# Mutating a minibinder against a bacterial DUF6036 domain-containing protein

Target sequence: MNRDFSELLRAFNDHKVDYLVVGAHALAAHGHVRATKDLDVWIRPEIENARRTLQALESYGAPLHDLTEKDLAVPGTVFQIGIPPLRIVILTRIDGVEFAVAWQDRLHTNFGNESAWVISLKHLIANKKASGRPQDLVDVQTIEDGLS

Starting binder sequence: QLDRVSRLLYVVFDGNLSDLRDELDDFIDIVQERYSDVSGAELIIAVPQDRDLSDAERRRLKRAIRRIVRAVARDHGINLRALRIRIIFRRRQ

This is the structural model for those sequences.
């Protein structure tokens, strides 16, 4: 985890944002490291959490470009900050699982000197199966082979 | 149905139009990794600018951006009728 990603996660923690790290960094947290260009963060799509998320992004120094609380309170928003290798992607929805369900099984882990909430392995698998892209299915097979 | 459709997709690029195609290509890959169907979605592209643009400059940029979006959408198998494209010009602060 590079330092800029840790600083984003610190801002989210400091502002009490409900979030889950997903994607390749979540895969890495479960022991399956592969290269990635970005940090994927899934937030609870509710108005109070959206407000806290905007405050955290401002504290981090992100350019918001008319992003509103309403944008982050509705499932299906994708907001991107920066460019590779420092790209951060904020999501309000992923396929295959609802945020409230995934939140119940969240894991607390360390990313360098910062802590973060991470999607459970079960729900990461569910997301990748629902997405169904070739890399996602390879990731599922890698995970399932390691569980035998 | 409503749980399949994103009503707002929001892309912010660094304002370098020459890199826009690669940035959109990567962004569409990200969206397709997370969503199986983008029908009915609105793709919003925010263009930070260091100065106010004239109406003619804005029209030229919109045409260029739309051409790039159409090329990327075609490369990814996305039906152009399924996407609404909105281009926003904002001052860099």
């Amino acid at each position: 985890m590079n330092r800029d990603f840790s600083e984003l996660l610190r801002a989210f923690n400091d502002h009490k944002v409900d979030y889950l790290v997903v994607g390749a960094h979540a895969l890495a947290a479960h022991g399956h490291v592969r290269a990635t260009k970005d940090l994927d963060v899934w937030i609870r799509p509710e108005i109070e959490n959206a407000r806290r998320t905007l405050q955290a992004l401002e504290s981090y120094g992100a350019p918001l470009h008319d992003l509103t609380e309403k944008d982050l309170a509705v499932p299906g928003t994708v907001f991107q900050i920066g460019i590779p290798p420092l790209r951060i992607v904020i999501l309000t929805r992923i396929d295959g699982v609802e945020f409230a369900v995934a939140w119940q099984d969240r894991l607390h882990t360390n990313f360098g000197n910062e802590s973060a909430w991470v999607i459970s392995l079960k729900h990461l698998i569910a997301n990748k199966k629902a997405s169904g892209r070739p890399q996602d299915l390879v990731d599922v097979q890698t995970i399932e082979d390691g569980l035998s | 149905q409503l749980d399949r459709v994103s009503r707002l997709l929001y892309v912010v690029f660094d304002g370098n139009l020459s890199d826009l195609r690669d940035e959109l290509d990567d962004f569409i890959d990200i969206v397709q990794e997370r969503y199986s169907d983008v029908s009915g979605a609105e793709l919003i592209i925010a263009v930070p600018q260091d100065r106010d643009l004239s109406d003619a400059e804005r029209r030229r940029l919109k045409r260029a951006i739309r051409r790039i979006v159409r090329a990327v959408a075609r490369d990814h198998g996305i039906n152009l009728r399924a996407l609404r494209i909105r281009i926003i010009f904002r001052r860099r602060q």

All structures here, and all verdicts on whether a mutation strengthens, weakens or preserves binding, are computed rather than measured.

## D3N

Does the D3N mutant gain or lose affinity compared with the starting binder? Neither; predicted affinity is conserved. The mutation removes a negative charge from a binder loop, but the binder cannot be placed reliably on the target before or after. The starting design remains the current lead.

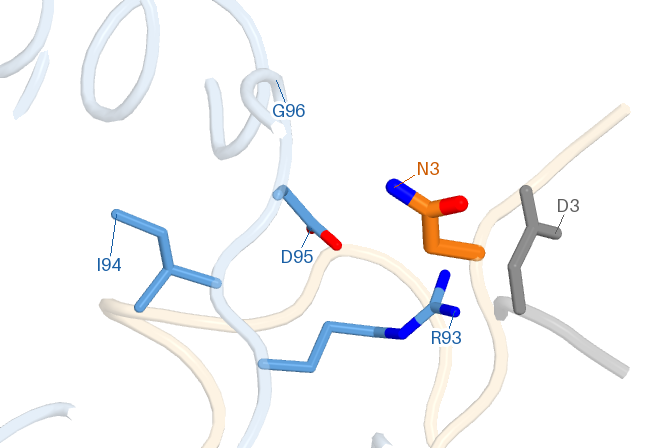
D3N near target R93, I94, D95 and G96, with the old binder laid onto the new pose, the old side chain gray, the new one orange and target residues blue. In every panel, a dashed line is a polar contact in that particular model; some don't hold up in repeat predictions, and the text doesn't count them.

## E23A/S36Y

Suppose E23A/S36Y were present: would the binder do worse? No, it is predicted to bind about as well as before. Trimming a glutamate in the first helix and enlarging a loop serine still yields no trustworthy binding mode, so neither is kept.

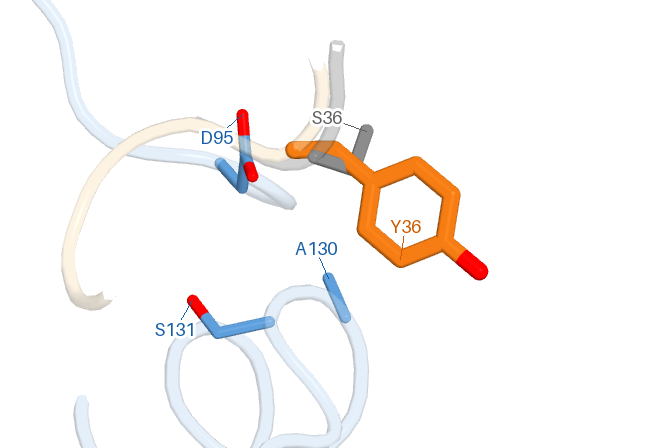
S36Y near target D95, A130 and S131.

## R34Y

Does R34Y hurt binding? No, it is predicted to help greatly, and this mutant becomes the current lead. The binder now docks in a defined way. Y34, in its first helix, nestles against target V22, G23, D40, L91 and I94 and hydrogen-bonds to D40 and the G23 backbone. Its own backbone bonds to target D95 and N127. This largely nonpolar pocket probably suits an aromatic ring much better than a flexible, charged arginine.

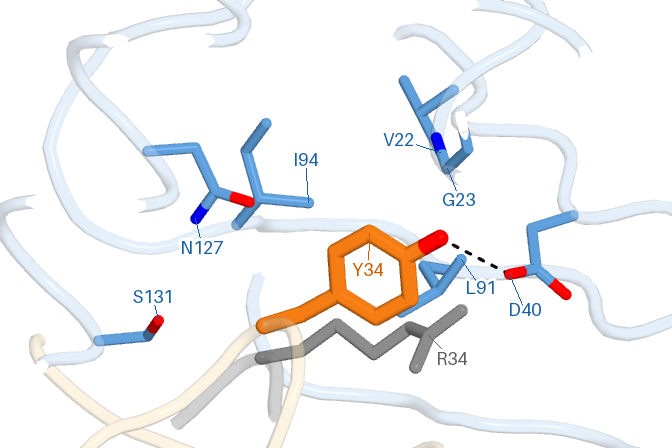
R34Y among target V22, G23, D40, L91, I94, N127 and S131.

## R90Q

Is R90Q good or bad for binding? Neither, according to the prediction, and it is not kept. In the binder's third strand, R90 rests on target H65 and forms a salt bridge with target D66. Glutamine keeps the H65 contact and adds a hydrogen bond there, while binder R86 takes up the salt bridge, which may offset the loss.

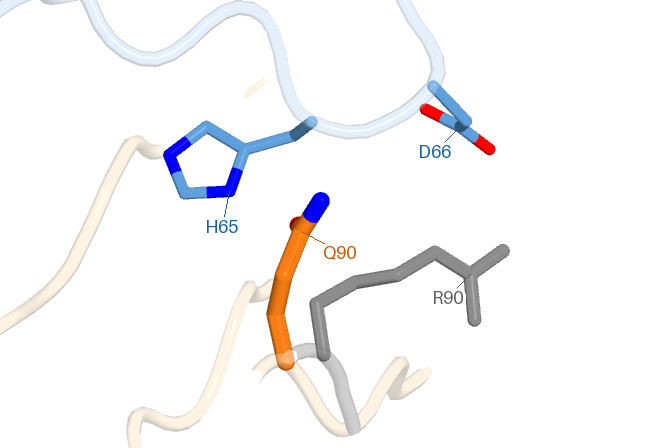
R90Q beside target H65 and D66.

## F27H

What is the predicted effect of F27H on binding? Negative. F27, in the binder's first helix, covers target V78 and Q80. Histidine gains a hydrogen bond to Q80 but leaves V78, suggesting that the new polar contact cannot replace hydrophobic packing. F27 stays.

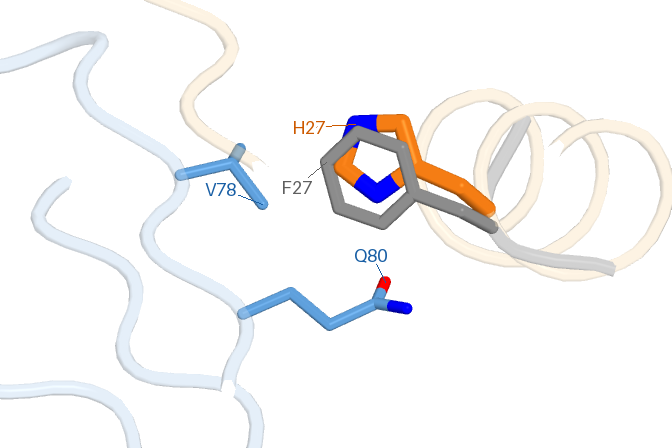
F27H beside target V78 and Q80.

## Y35K

Does the Y35K mutant gain or lose affinity relative to the current lead? It is predicted to lose affinity. The binder's loop tyrosine lies against target V78 and R93 and hydrogen-bonds to the R93 backbone, whereas lysine only grazes the area. Losing the flat ring probably matters, and a positive charge near target R93 may add to the cost. The mutation is dropped.

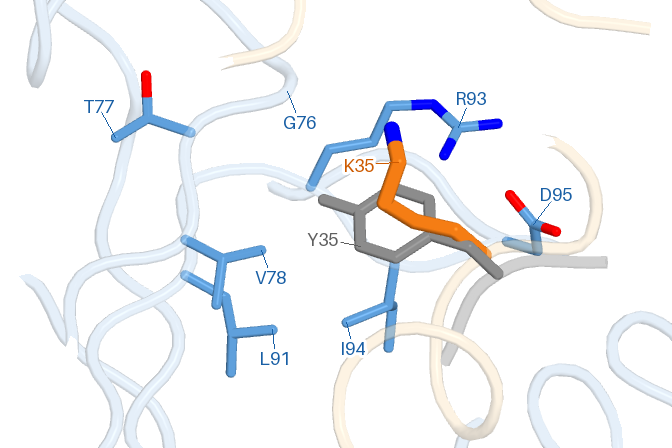
Y35K near target G76, V78, R93 and D95.

## I44R

With I44R present, would binding be poorer? No, it is predicted to be better, and the mutation joins the current lead. The isoleucine in the binder's second strand has no lasting contact with the target. Arginine is long enough to form a salt bridge with target D66, a likely source of the gain, although contacts near the binder's N-terminus also shift.

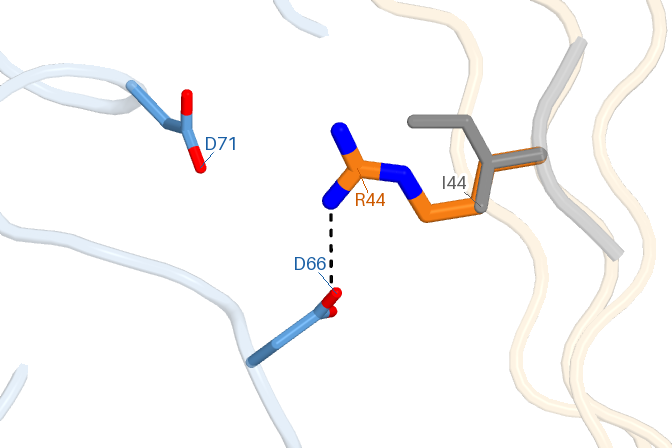
I44R with target D66 and D71.

## L2F

Does L2F hurt binding? No, predicted binding is essentially unchanged, and L2 stays. This leucine in the binder's N-terminal loop touches target G96, V97 and E98, while phenylalanine finds no stable partner. Those contacts apparently contribute little.

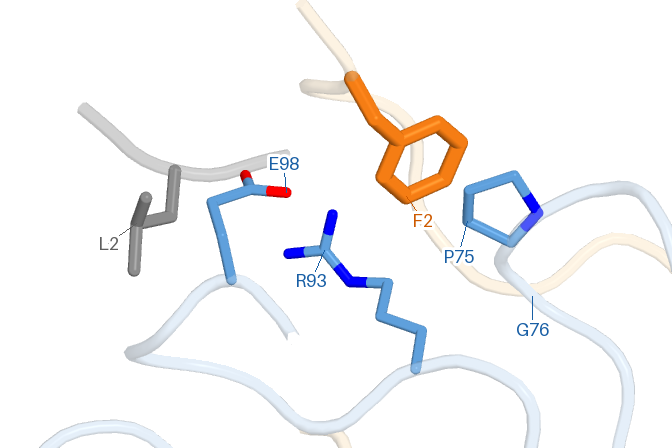
L2F near target P75, G76, R93 and E98, with the old binder laid onto the new pose.

## Y10W/V12H

Is Y10W/V12H good or bad for binding? Very bad, the prediction says, and both are discarded. These residues lie in the binder's first strand, which pairs with the target's strand at V78 and Q80. Tryptophan still touches target F79 but loses the tyrosine's packing on L67, its hydrogen bond to D66 and its backbone pairing with V78. Histidine gives up the valine's packing against target P63, H65, F79 and I81. Larger side chains may fit this surface poorly, though the blame cannot be divided between them.

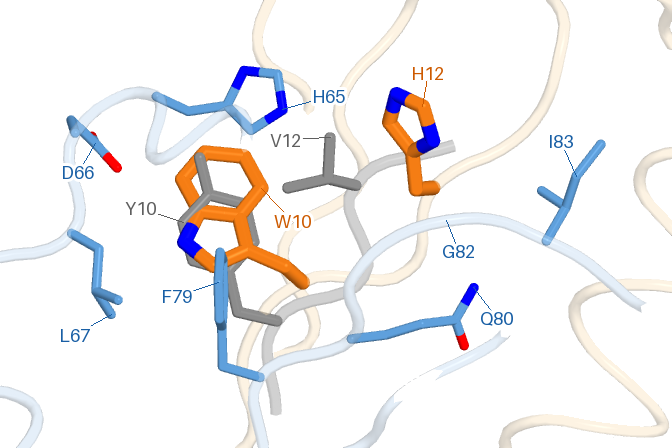
Y10W/V12H near target H65, D66, L67, F79 and Q80.

## Y35F/S36G

What is the predicted effect of Y35F/S36G? Neutral. In the binder's loop, F35 still lies against target V78 and R93, but loses the I94 contact and the hydrogen bond to the R93 backbone. G36 holds target D95 through its backbone alone. Set beside Y35K, this suggests that the ring matters more than either hydroxyl. The current lead stands.

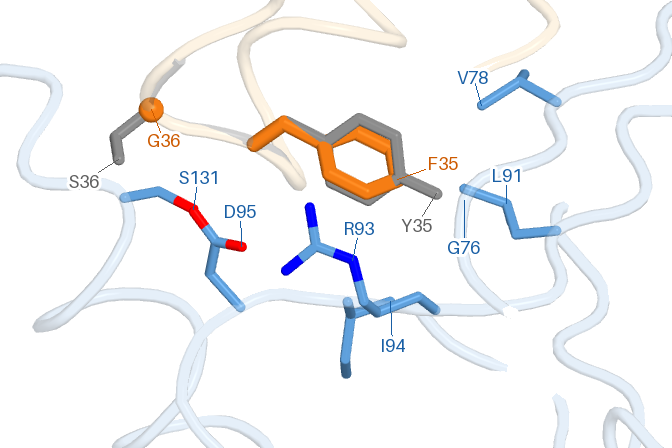
Y35F/S36G near target V78, R93, I94 and D95.

## F27W/E33S

Does the F27W/E33S mutant gain or lose affinity against the current lead? It loses predicted affinity and is set aside. Both mutations are in the binder's first helix. Like histidine earlier, tryptophan keeps target Q80 but loses V78. Serine removes a negative charge near target D40, yet also gives up packing on target R133. Either loss could be responsible.

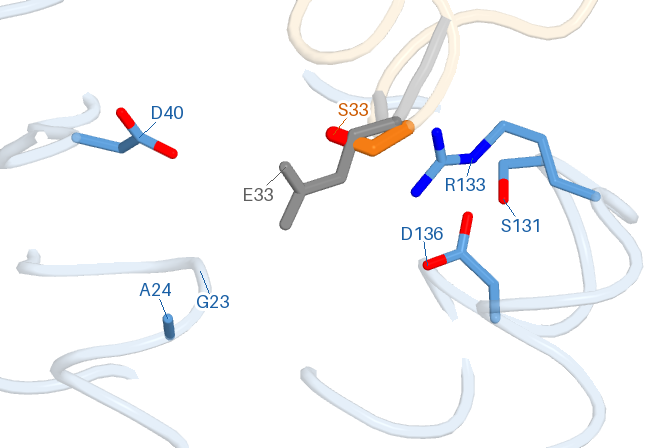
E33S near target D40, S131, R133 and D136.

## L2D/L9A

Suppose the binder carried L2D/L9A: would it bind more poorly? Yes, far more poorly in the model, so neither is kept. D2 loses the leucine's contacts with target G96, V97 and E98. In the first strand, A9 bonds to the target V78 backbone and touches F79, but no longer packs against V78. Since L2F shed the same loop contacts harmlessly, L9A is the likelier cause, although the new charge near target E98 could contribute.

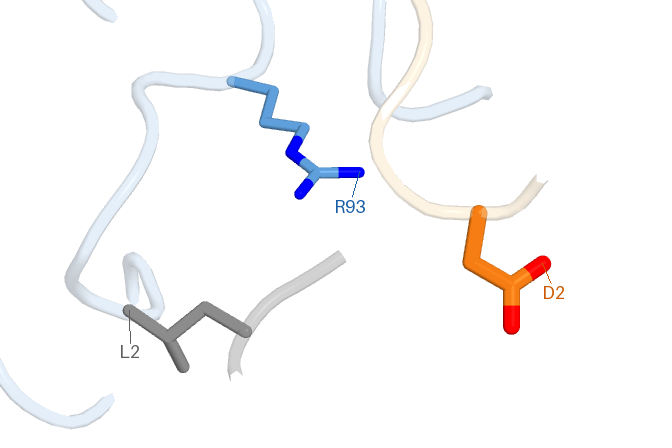
L2D near target R93, with the old binder laid onto the new pose.

## I30T/Y34F

Does I30T/Y34F harm binding? No, computed binding barely changes, and the current lead stays. In the binder's first helix, T30 keeps contact with target V89 and adds a hydrogen bond to D38. F34 fills the same pocket as tyrosine, without the hydroxyl's bonds to target G23 and D40. The ring thus seems to be the essential part, though the threonine's new bond could mask a loss.

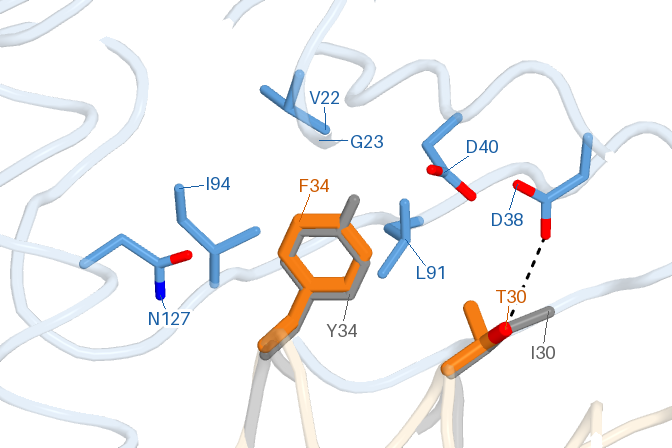
I30T/Y34F with target V22, G23, D38, D40, L91 and I94.

## R7M/Y10F

Is R7M/Y10F good or bad for binding? It is predicted to be neither, and is not carried forward. In the binder's N-terminal loop, methionine loses the arginine's packing on target V74 and backbone bond to G76. F10 loses the hydrogen bond to target D66 but preserves the strand pairing and the packing on L67 and F79, which are probably this position's main contribution.

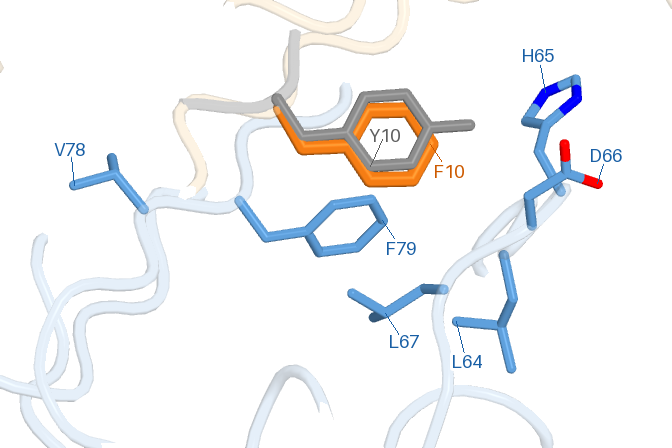
Y10F near target D66, L67, V78 and F79.

## Y35H/R90Y

How is Y35H/R90Y predicted to affect binding? Positively, and both mutations enter the current lead. Binder H35 keeps a ring against target V78 and R93 and the bond to the R93 backbone, while adding G76 packing and another hydrogen bond to R93. Binder Y90 rests on target H65 without the arginine's hydrogen bond. The richer contacts at position 35 offer a plausible explanation, but neither mutation is tested alone.

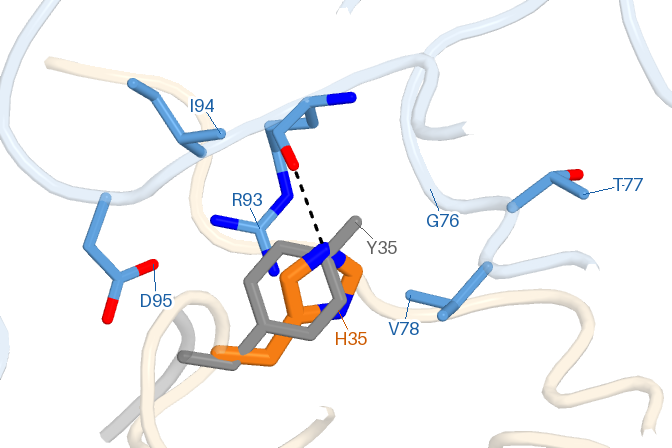
Y35H among target G76, V78, R93 and I94.

## V11Y

Does the V11Y mutant gain or lose affinity compared with the current lead? Neither; affinity is expected to hold. Both side chains touch target Q80 from the binder's first strand, and the larger ring finds no additional partner. V11 stays.

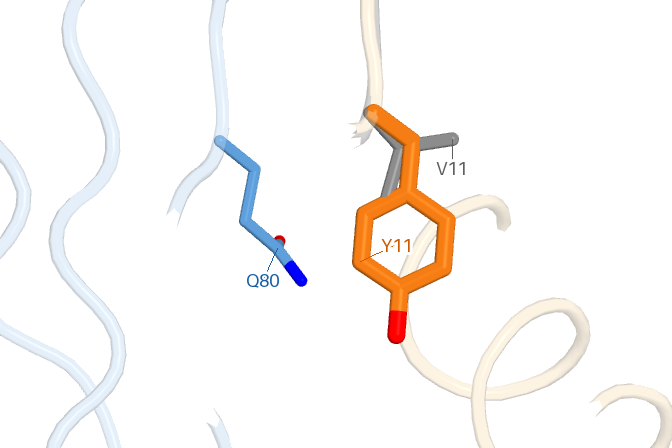
V11Y beside target Q80.

## I30M

Would I30M make this a poorer binder? No, it is modelled as about equally good. Methionine in the binder's first helix keeps the contact with target V89 and also reaches V78, but the extra contact brings no clear benefit. I30 stays.

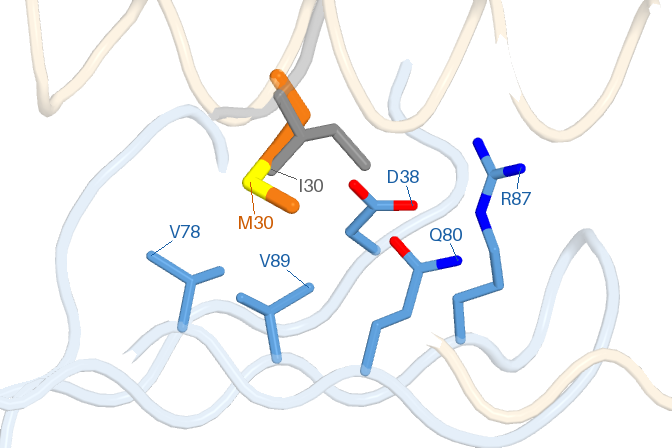
I30M near target V78 and V89.

## What this target wants from a binder

The best design carries R34Y/Y35H/I44R/R90Y. It has a confidently modelled interface and is predicted to bind far better than the starting design.

Final binder sequence: QLDRVSRLLYVVFDGNLSDLRDELDDFIDIVQEYHSDVSGAELRIAVPQDRDLSDAERRRLKRAIRRIVRAVARDHGINLRALRIRIIFYRRQ

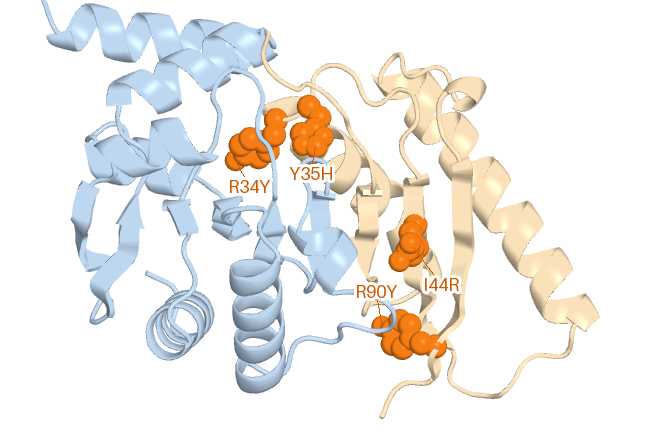
The final complex, with the target pale blue, the binder pale orange and the side chains that differ from the start as orange spheres.

Above all, the predictions favor an aromatic ring at binder position 34, in the pocket lined by target V22, L91 and I94. They also favor a binder strand paired with target V78 and Q80, carrying leucine at 9, tyrosine or phenylalanine at 10 and valine at 12. Target V78 is best covered by binder F27 and a ring at 35, where histidine also offers hydrogen bonds. Arginine at binder position 44 complements target D66. Binder positions 11, 30 and 90 appear more forgiving.

The predictions argue against arginine at binder position 34, lysine at 35 and histidine at 27. They also disfavor the pairs Y10W/V12H, L2D/L9A and F27W/E33S, each of which gives up hydrophobic packing on the target's V78 or neighboring surface.